# Reviewing an antibody Fv against a streptococcal DUF6429 protein

The target is a DUF6429 family protein from a Streptococcus species, and the sequence may represent just one domain. Its site combines acidic helical surfaces with neighboring strands and loops that expose aromatic side chains.

Target sequence: MVKRSAEQAQLDLTLALMYLNRFRERLPKSWGDVKAPYQSWKDYDFDVINQLDEDALIYQSSHRAKYITLTEDGIARAKAILSELEIEDFDF

Starting Fv: VH: EVQLQESGPGLVQPSQSLSITCTVSGFSLSGYAVHWVRQSPGKGLEWLGVIRSQGTTSYNAAFISRLSISKDNSKSQVFFKMNSLQTNDTAIYFCVRELKLSLALAYWGQGTLVTVSA VL: DVLMTQTPLSLPVSLGDQASISCRSSQTLYLGDGDHMLEWYLQKPGQSPKLLIYKVSNRFSGVPDRFSGSGSGTDFTLKISRVEAADLGVYYCFQSVHTPRTFGGGTKLEIK

Backbone model:
């Protein structure tokens, strides 16, 4: 088994935490029952946030946004990390 | 100045493997993802996959069984390998870098034509 | 896979005309925070595609203001207010929300 670098681990563990702490975007009631994307607080090292965004694992609408959105690739990657760590995934 | 340049074999026989090298300049592969896209007469433009800054990959499910993307950051090179080529894999293959904060494919190589013919 | 349907397939124009190209997606392209991730590309013969518009309506660097994009959800439009010879080629829409990312089939803008 090849060990990941500390840098890669920081990115992976941060993404996994974003997934574990995810919530649905609050959309206007006028949109009805539209399935909102998952967001997470942007309360991590800026360099890590920017790198996850550059890799399209998350999306930030601006550097000043309070939240990030988990992309489809980000969710898939986070689930793979949880599986590697033997952490149960969960539903809301 | 951001540049990407593909180098491939030109002609490949059916059932053989394709290897393309993308050489980049003006940015570090350790900081940016690189995507692969091909263009063919039959299917137009197709997104094939991506290699991320730290070396993780995602592939189009249609290609995942025969496609491998890797890189060497110190050489500024991304490697594309696809096995079991058939004639409908004849296409122009591009490597592409994203634009920050938009996911858009802003920086394209010139493309390399790969012809699969007996 | 998300299907991206462009209409028309071919758009003959005279220089100076306005051109309008439609793109419809089989799923919403809303990614979050008010943003839809729909791009437009122009490919001229013998060249790589070039980014024109990202996030529906934002012009990429160096793209003239005669290009404008609009739309939301699954319906999007590219408009060219005064077609010039340099605008001729094939236009593609592209979505970057769903994996695999997918392109439209293209719209060829050509002289009548």
């Amino acid at each position: 088994m090849v060990k990941r670098s500390a840098e890669q681990a920081q990115l992976d563990l941060t993404l996994a935490l974003m997934y574990l702490n995810r919530f649905r975007e609050r959309l206007p009631k006028s949109w009805g029952d539209v399935k909102a994307p998952y967001q997470s607080w942007k309360d991590y090292d800026f360099d890590v946030i920017n790198q996850l965004d550059e890799d399209a694992l998350i999306y930030q609408s601006s550097h000043r946004a309070k939240y990030i959105t988990l992309t489809e690739d980000g969710i898939a990657r986070a689930k793979a990390i949880l599986s590697e760590l033997e952490i149960e995934d969960f539903d809301f | 100045e951001v540049q990407l340049q593909e180098s491939g074999p030109g002609l490949v026989q059916p059932s053989q493997s394709l290897s393309i090298t993308c050489t980049v300049s003006g940015f570090s592969l350790s900081g940016y993802a690189v995507h692969w896209v091909r263009q063919s007469p039959g299917k137009g433009l197709e997104w094939l996959g991506v290699i991320r800054s730290q070396g993780t990959t995602s592939y189009n499910a249609a290609f995942i069984s025969r496609l491998s993307i890797s890189k060497d950051n110190s050489k500024s090179q991304v490697f594309f390998k696809m096995n079991s080529l058939q004639t409908n894999d004849t296409a122009i293959y591009f490597c592409v870098r994203e634009l920050k904060l938009s996911l858009a494919l802003a920086y394209w190589g010139q493309g390399t034509l790969v012809t699969v013919s007996a | 896979d998300v299907l991206m349907t462009q209409t028309p397939l071919s758009l003959p124009v005279s220089l100076g005309d306005q051109a309008s190209i439609s793109c419809r997606s089989s799923q919403t392209l809303y990614l979050g925070d008010g943003d839809h991730m729909l791009e437009w590309y122009l490919q001229k013969p013998g060249q790589s595609p070039k980014l024109l518009i990202y996030k529906v309506s934002n012009r990429f660097s160096g793209v003239p203001d005669r290009f404008s994009g609009s739309g939301s959800g699954t319906d999007f439009t590219l408009k060219i207010s005064r077609v010039e010879a340099a605008d001729l080629g094939v236009y593609y829409c592209f979505q970057s929300v769903h994996t695999p990312r997918t392109f439209g089939g293209g719209t060829k803008l050509e002289i009548k």

All structures and effects on binding described here come from computational prediction, not laboratory measurement. Numbering is sequential along each chain.

At the start, the heavy chain covers target Q51, E54 and D55, and heavy-chain R52 forms a salt bridge with target D73. The light chain surrounds target Y59, rests its Y30 against target E25, L27, W31 and P37, and reaches target E72 and D73 through CDR-L3.

## Heavy-chain L103Q

This CDR-H3 mutant ranks about level with the starting design, which remains the incumbent. Leucine rests on target A56, whereas glutamine only grazes A56 and D53. The salt bridge between heavy-chain R52 and target D73 also disappears, though new contacts elsewhere may compensate.

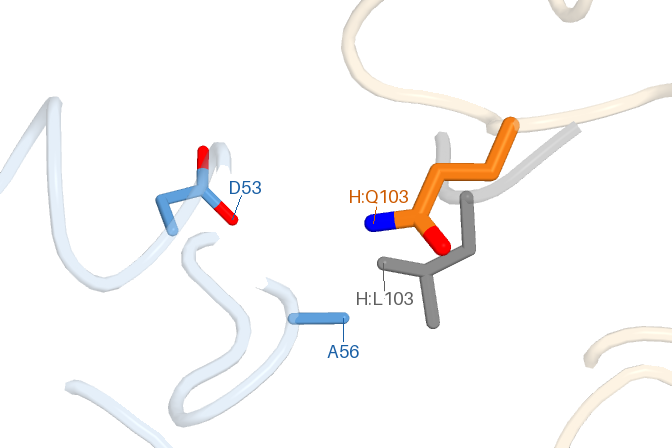
Heavy-chain L103Q near target D53 and A56, with the old side chain gray, the new one orange and target residues blue. Only one of the repeated predictions is pictured each time, with dashes for its possible hydrogen bonds; only those that persist from model to model count as bonds in the text.

## Light-chain L31Y + T99V

Together, these changes rank far worse. In CDR-L1, tyrosine keeps leucine's packing against target Y59 and T69 and adds a backbone hydrogen bond to T69. In CDR-L3, valine keeps the backbone bond to target E72 but, lacking threonine's hydroxyl, loses the bond to D73. The pose shifts, and this mutant alone cannot divide the blame.

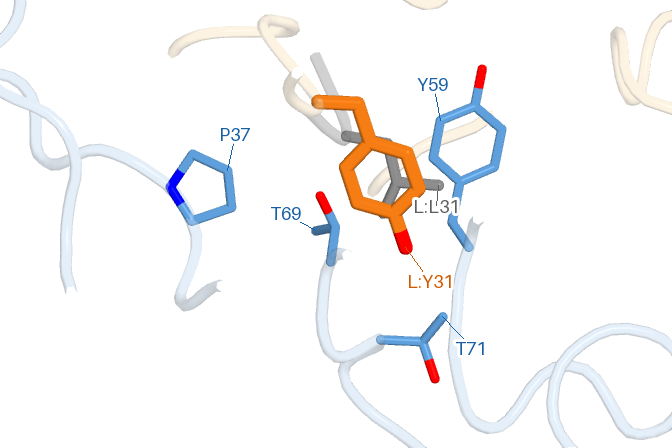
Light-chain L31Y among target P37, Y59, T69 and T71.

## Heavy-chain K100I

K100I ranks far worse than the incumbent. The CDR-H3 lysine lies against target E54 and forms a salt bridge with it, while isoleucine finds no stable partner. Removing a positive charge beside an acidic helix is the likely cost, and new contacts from heavy-chain S53 to target E54 do not recover it.

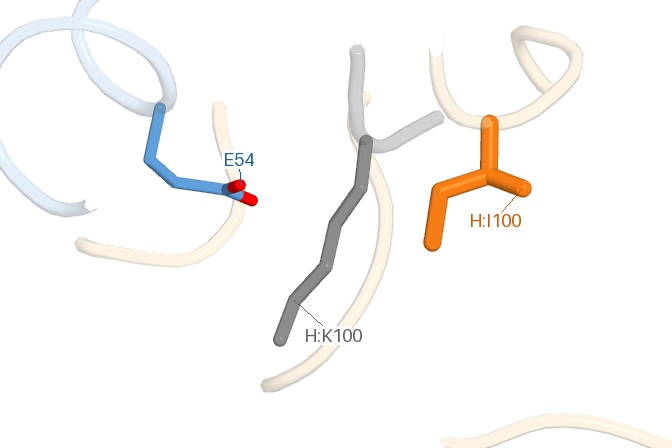
Heavy-chain K100I beside target E54.

## Light-chain L31V

With valine here, the design ranks worse. The shorter side chain still meets target Y59 but no longer packs against T69, although its backbone gains a hydrogen bond there. Leucine's reach may matter, as may the contacts that heavy-chain R52 loses with target L57 and the D55 backbone.

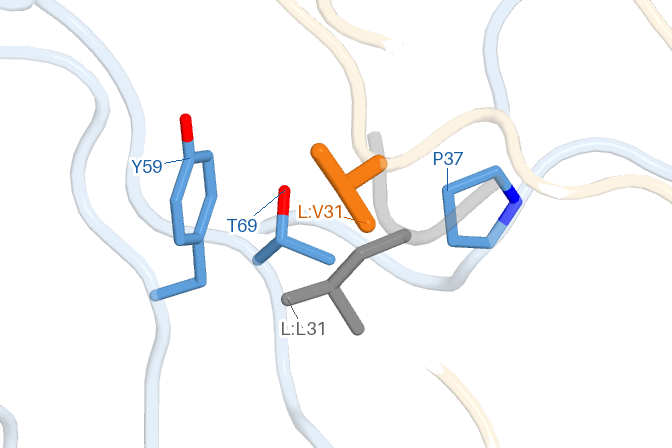
Light-chain L31V with target P37, Y59 and T69.

## Heavy-chain Y32F

This CDR-H1 change ranks worse. Tyrosine leans on target E54, but phenylalanine holds no steady contact, and heavy-chain L101 leaves target Q60 and H63. The hydroxyl may help an aromatic ring sit against this polar surface, though no hydrogen bond from it to the target is predicted.

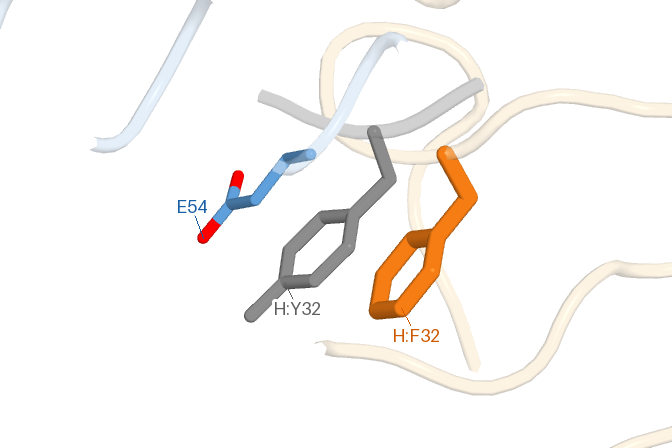
Heavy-chain Y32F beside target E54.

## Light-chain D35P

The proline mutant ranks far worse. Aspartate in CDR-L1 both packs against and hydrogen-bonds to target Y59; proline scarcely reaches it, and the pose shifts. Proline's side chain cannot accept a hydrogen bond and restricts the backbone, so lost bonding and altered loop shape are both plausible causes.

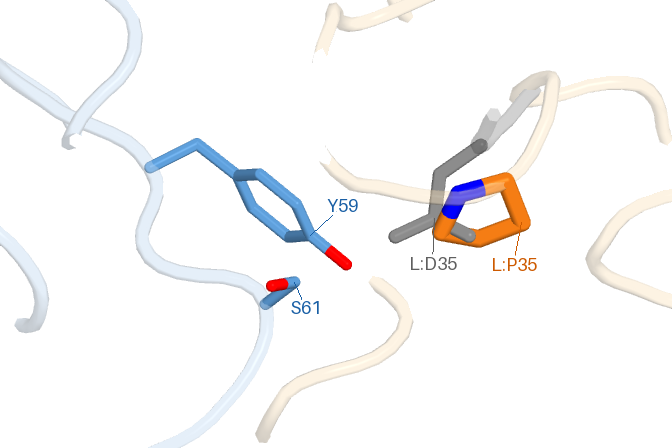
Light-chain D35P near target Y59 and S61.

## Heavy-chain Y32S + L101G

The ranking is essentially unchanged, and the pair is not kept. Serine only brushes target E54, and glycine gives up leucine's packing against target Q60 and H63. New contacts from heavy-chain R52 and S53 to target E54 may offset these losses. An aromatic ring at heavy-chain position 32 therefore seems dispensable in this combination.

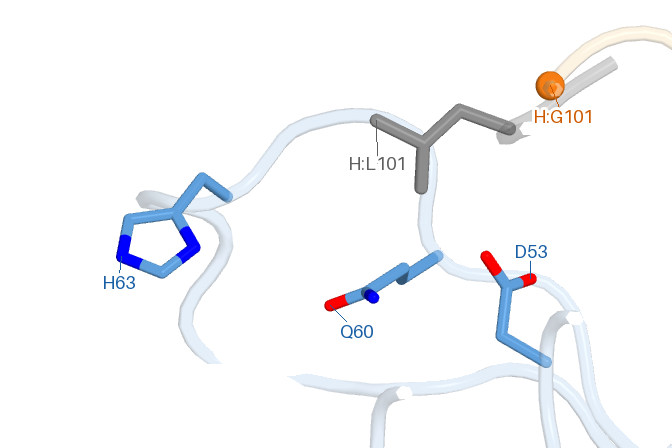
Heavy-chain L101G with target D53, Q60 and H63.

## Light-chain L31Y

On its own, L31Y ranks worse. Tyrosine again preserves packing with target Y59 and T69 and gains the backbone bond to T69, but the pose moves, perhaps to accommodate the larger ring. The penalty is smaller than for L31Y + T99V, suggesting that T99V adds harm in that pair.

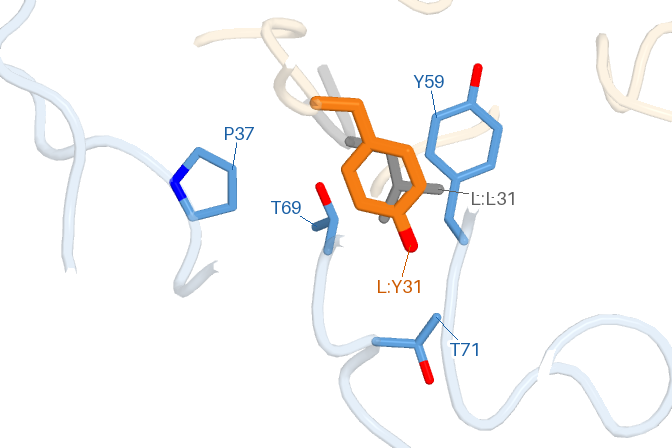
Light-chain L31Y beside target P37, Y59, T69 and T71.

## Heavy-chain R52W + S58P

This CDR-H2 pair ranks far worse. In the incumbent, arginine packs against target D55 and L57, bonds to the D55 backbone and pairs with D73, which serine merely skims. The mutant cannot be placed reliably, so its contacts are unknown. Lost charge, added bulk or proline's rigidity could each contribute.

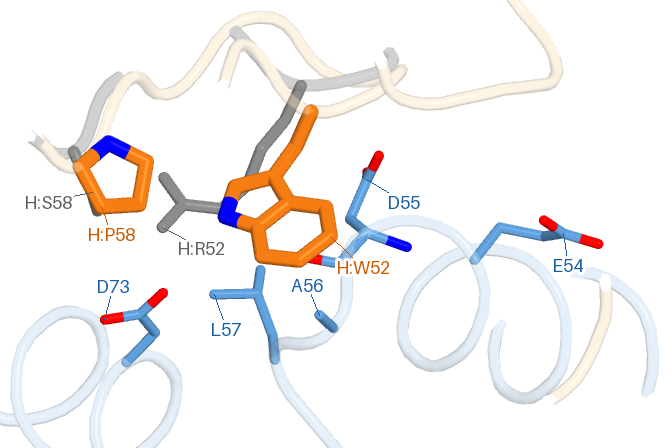
Heavy-chain R52W + S58P laid onto the incumbent's pose, with target E54, D55, A56, L57 and D73.

## Heavy-chain L101M + light-chain D35R

Against the incumbent, this combination ranks far worse. Methionine retains leucine's contacts with target Q60 and H63 and adds S62. Arginine abandons aspartate's hold on target Y59 for packing against S61, and light-chain K55 also loses its hydrogen bond to target Y59. Disruption around that tyrosine is a plausible cause, but neither change is tested alone.

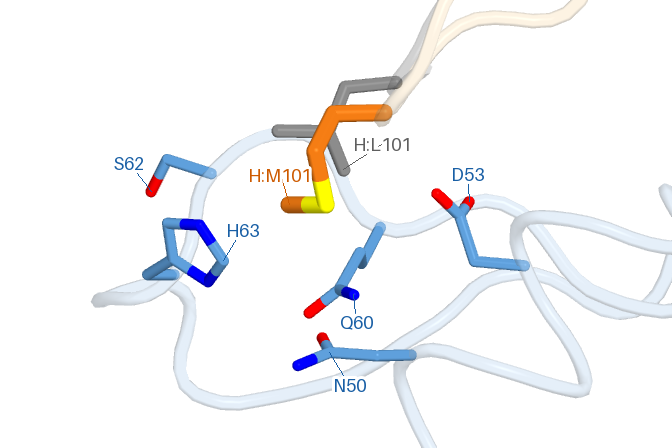
Heavy-chain L101M among target N50, D53, Q60, S62 and H63.

## Heavy-chain A33P

A33P ranks better and becomes the incumbent. Alanine in CDR-H1 hardly reaches target E54 and D55, while proline packs against both. Its ring probably fills a gap and may steady the loop. Heavy-chain L101 moves from target Q60 and H63 to N50 and D53. The gain comes despite heavy-chain E98 now lying near the similarly charged target E54.

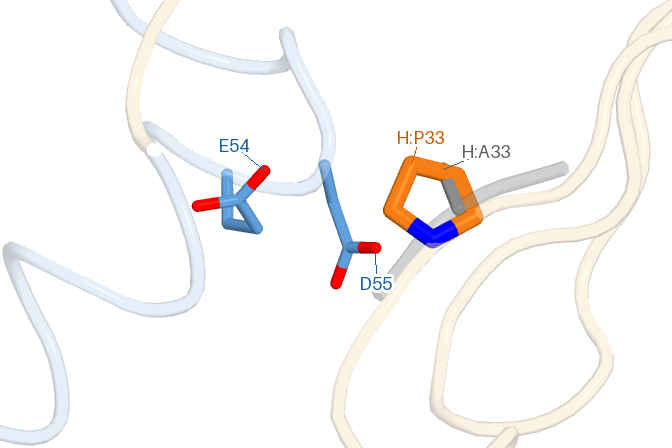
Heavy-chain A33P beside target E54 and D55.

## Heavy-chain L103V + light-chain D33E

Built on A33P, this mutant ranks far worse. Valine loses leucine's contact with target A56. In CDR-L1, glutamate keeps aspartate's bond to target Q39 and its packing against S61, but loses the hydrogen bonds to E25 and S61. Heavy-chain Y32 and P33 also come away from target E54. Both changes preserve chemical character, so altered geometry is the likelier problem, at either or both positions.

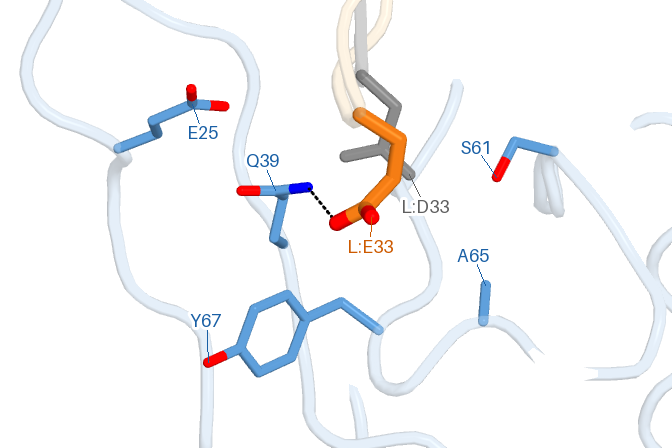
Light-chain D33E among target E25, Q39, S61, A65 and Y67.

## Heavy-chain T56S + light-chain M37I

The pair ranks better, and both changes join A33P in the incumbent. In CDR-H2, serine settles against target R77, where threonine only grazes Q8 and R77. In CDR-L1, isoleucine maintains methionine's packing with target Y59, while light-chain L31 gains a backbone bond to target T69. A closer fit at either position could explain the gain.

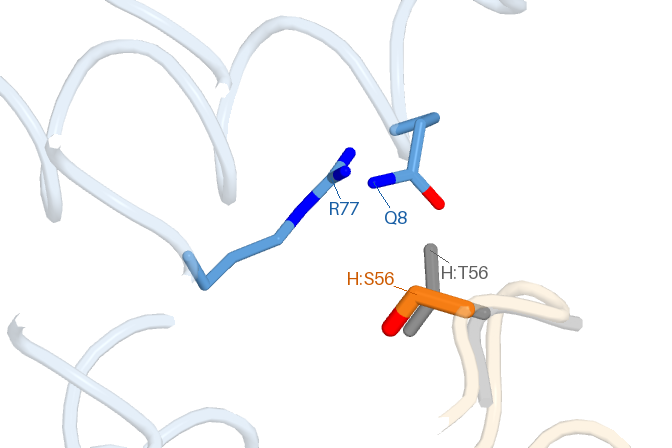
Heavy-chain T56S near target Q8 and R77.

## Light-chain D33Q + D35S

This mutant ranks on a par with the incumbent and is not carried forward. Glutamine removes the like-charge pairing with target E25, gives up the bond to Q39, adds bonds to T69 and the backbones of Y59 and S61, and touches I68. Serine preserves aspartate's packing and hydrogen bond with target Y59. The richer contacts do not explain the unchanged ranking.

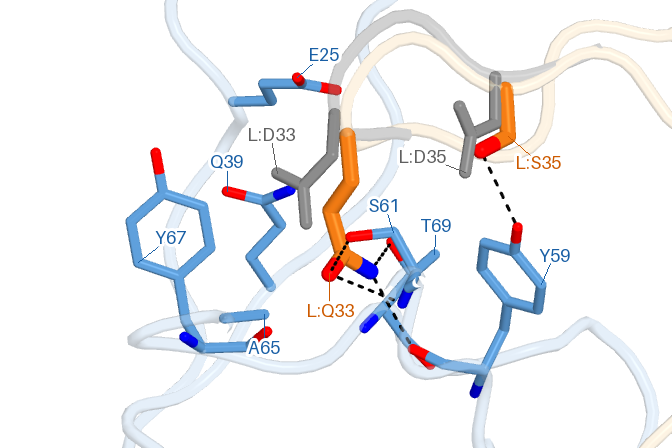
Light-chain D33Q + D35S with target E25, Q39, Y59, S61 and T69.

## Heavy-chain S53N

Asparagine at this CDR-H2 position ranks far worse. Serine hydrogen-bonds to both target Q51 and D55; asparagine packs against both but bonds only to D55. Nearby, heavy-chain G31, Y32 and Q54 lose contacts with target Q51, E54 and L11, respectively. The larger side chain may wedge these loops away from the helices.

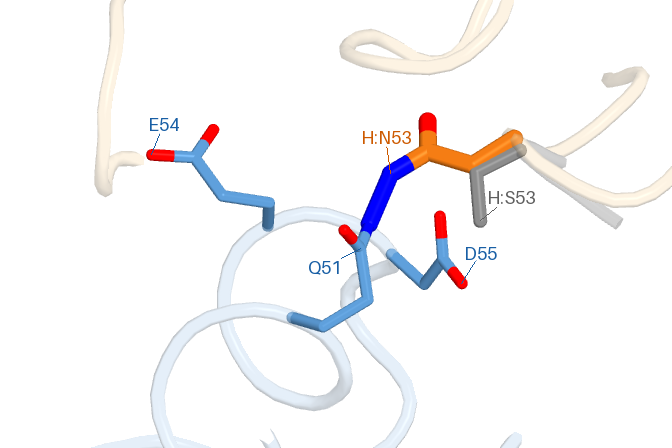
Heavy-chain S53N beside target Q51, E54 and D55.

## Heavy-chain A33P + T56S + light-chain M37I

The overall best design carries these three changes. It ranks far better than the start, and its interface is predicted with confidence.

Final Fv: VH: EVQLQESGPGLVQPSQSLSITCTVSGFSLSGYPVHWVRQSPGKGLEWLGVIRSQGSTSYNAAFISRLSISKDNSKSQVFFKMNSLQTNDTAIYFCVRELKLSLALAYWGQGTLVTVSA VL: DVLMTQTPLSLPVSLGDQASISCRSSQTLYLGDGDHILEWYLQKPGQSPKLLIYKVSNRFSGVPDRFSGSGSGTDFTLKISRVEAADLGVYYCFQSVHTPRTFGGGTKLEIK

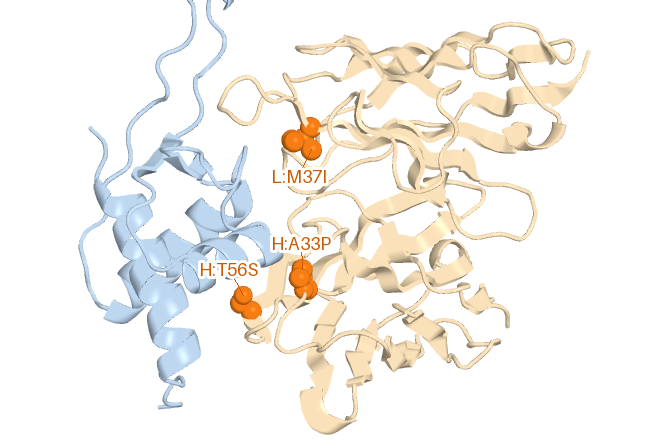
The final complex, with the target pale blue, the binder pale orange and side chains that differ from the start as orange spheres.

## What this target wants from a binder

Along target Q51, E54 and D55, the predictions favor a compact fit: proline at heavy-chain 33 and a small hydrogen-bonding serine at 53. Heavy-chain R52 spans target D55, L57 and D73, although its salt bridge can be lost without a net penalty. Lysine is preferred to isoleucine at heavy-chain 100 in the starting design, even though its salt bridge is absent from the final interface. Heavy-chain S56 and light-chain I37 are supported as a pair.

Around target Y59, the predictions favor leucine at light-chain 31 over valine or tyrosine, and a short hydrogen-bonding side chain at 35. Negative charge at light-chain 33 and 35 appears optional when both are replaced by suitable polar residues. Light-chain T99 supplies a hydroxyl to target D73 that seems worth keeping. Light-chain Y30 and H98 also carry contacts, but remain untested.

Predicted binding suffers with asparagine at heavy-chain 53, phenylalanine at heavy-chain 32, and mutants that break the bond from light-chain 35 to target Y59. Heavy-chain R52W + S58P and heavy-chain L103V + light-chain D33E are also disfavored. On this surface, neither a chemically conservative change nor an added contact assures a better prediction.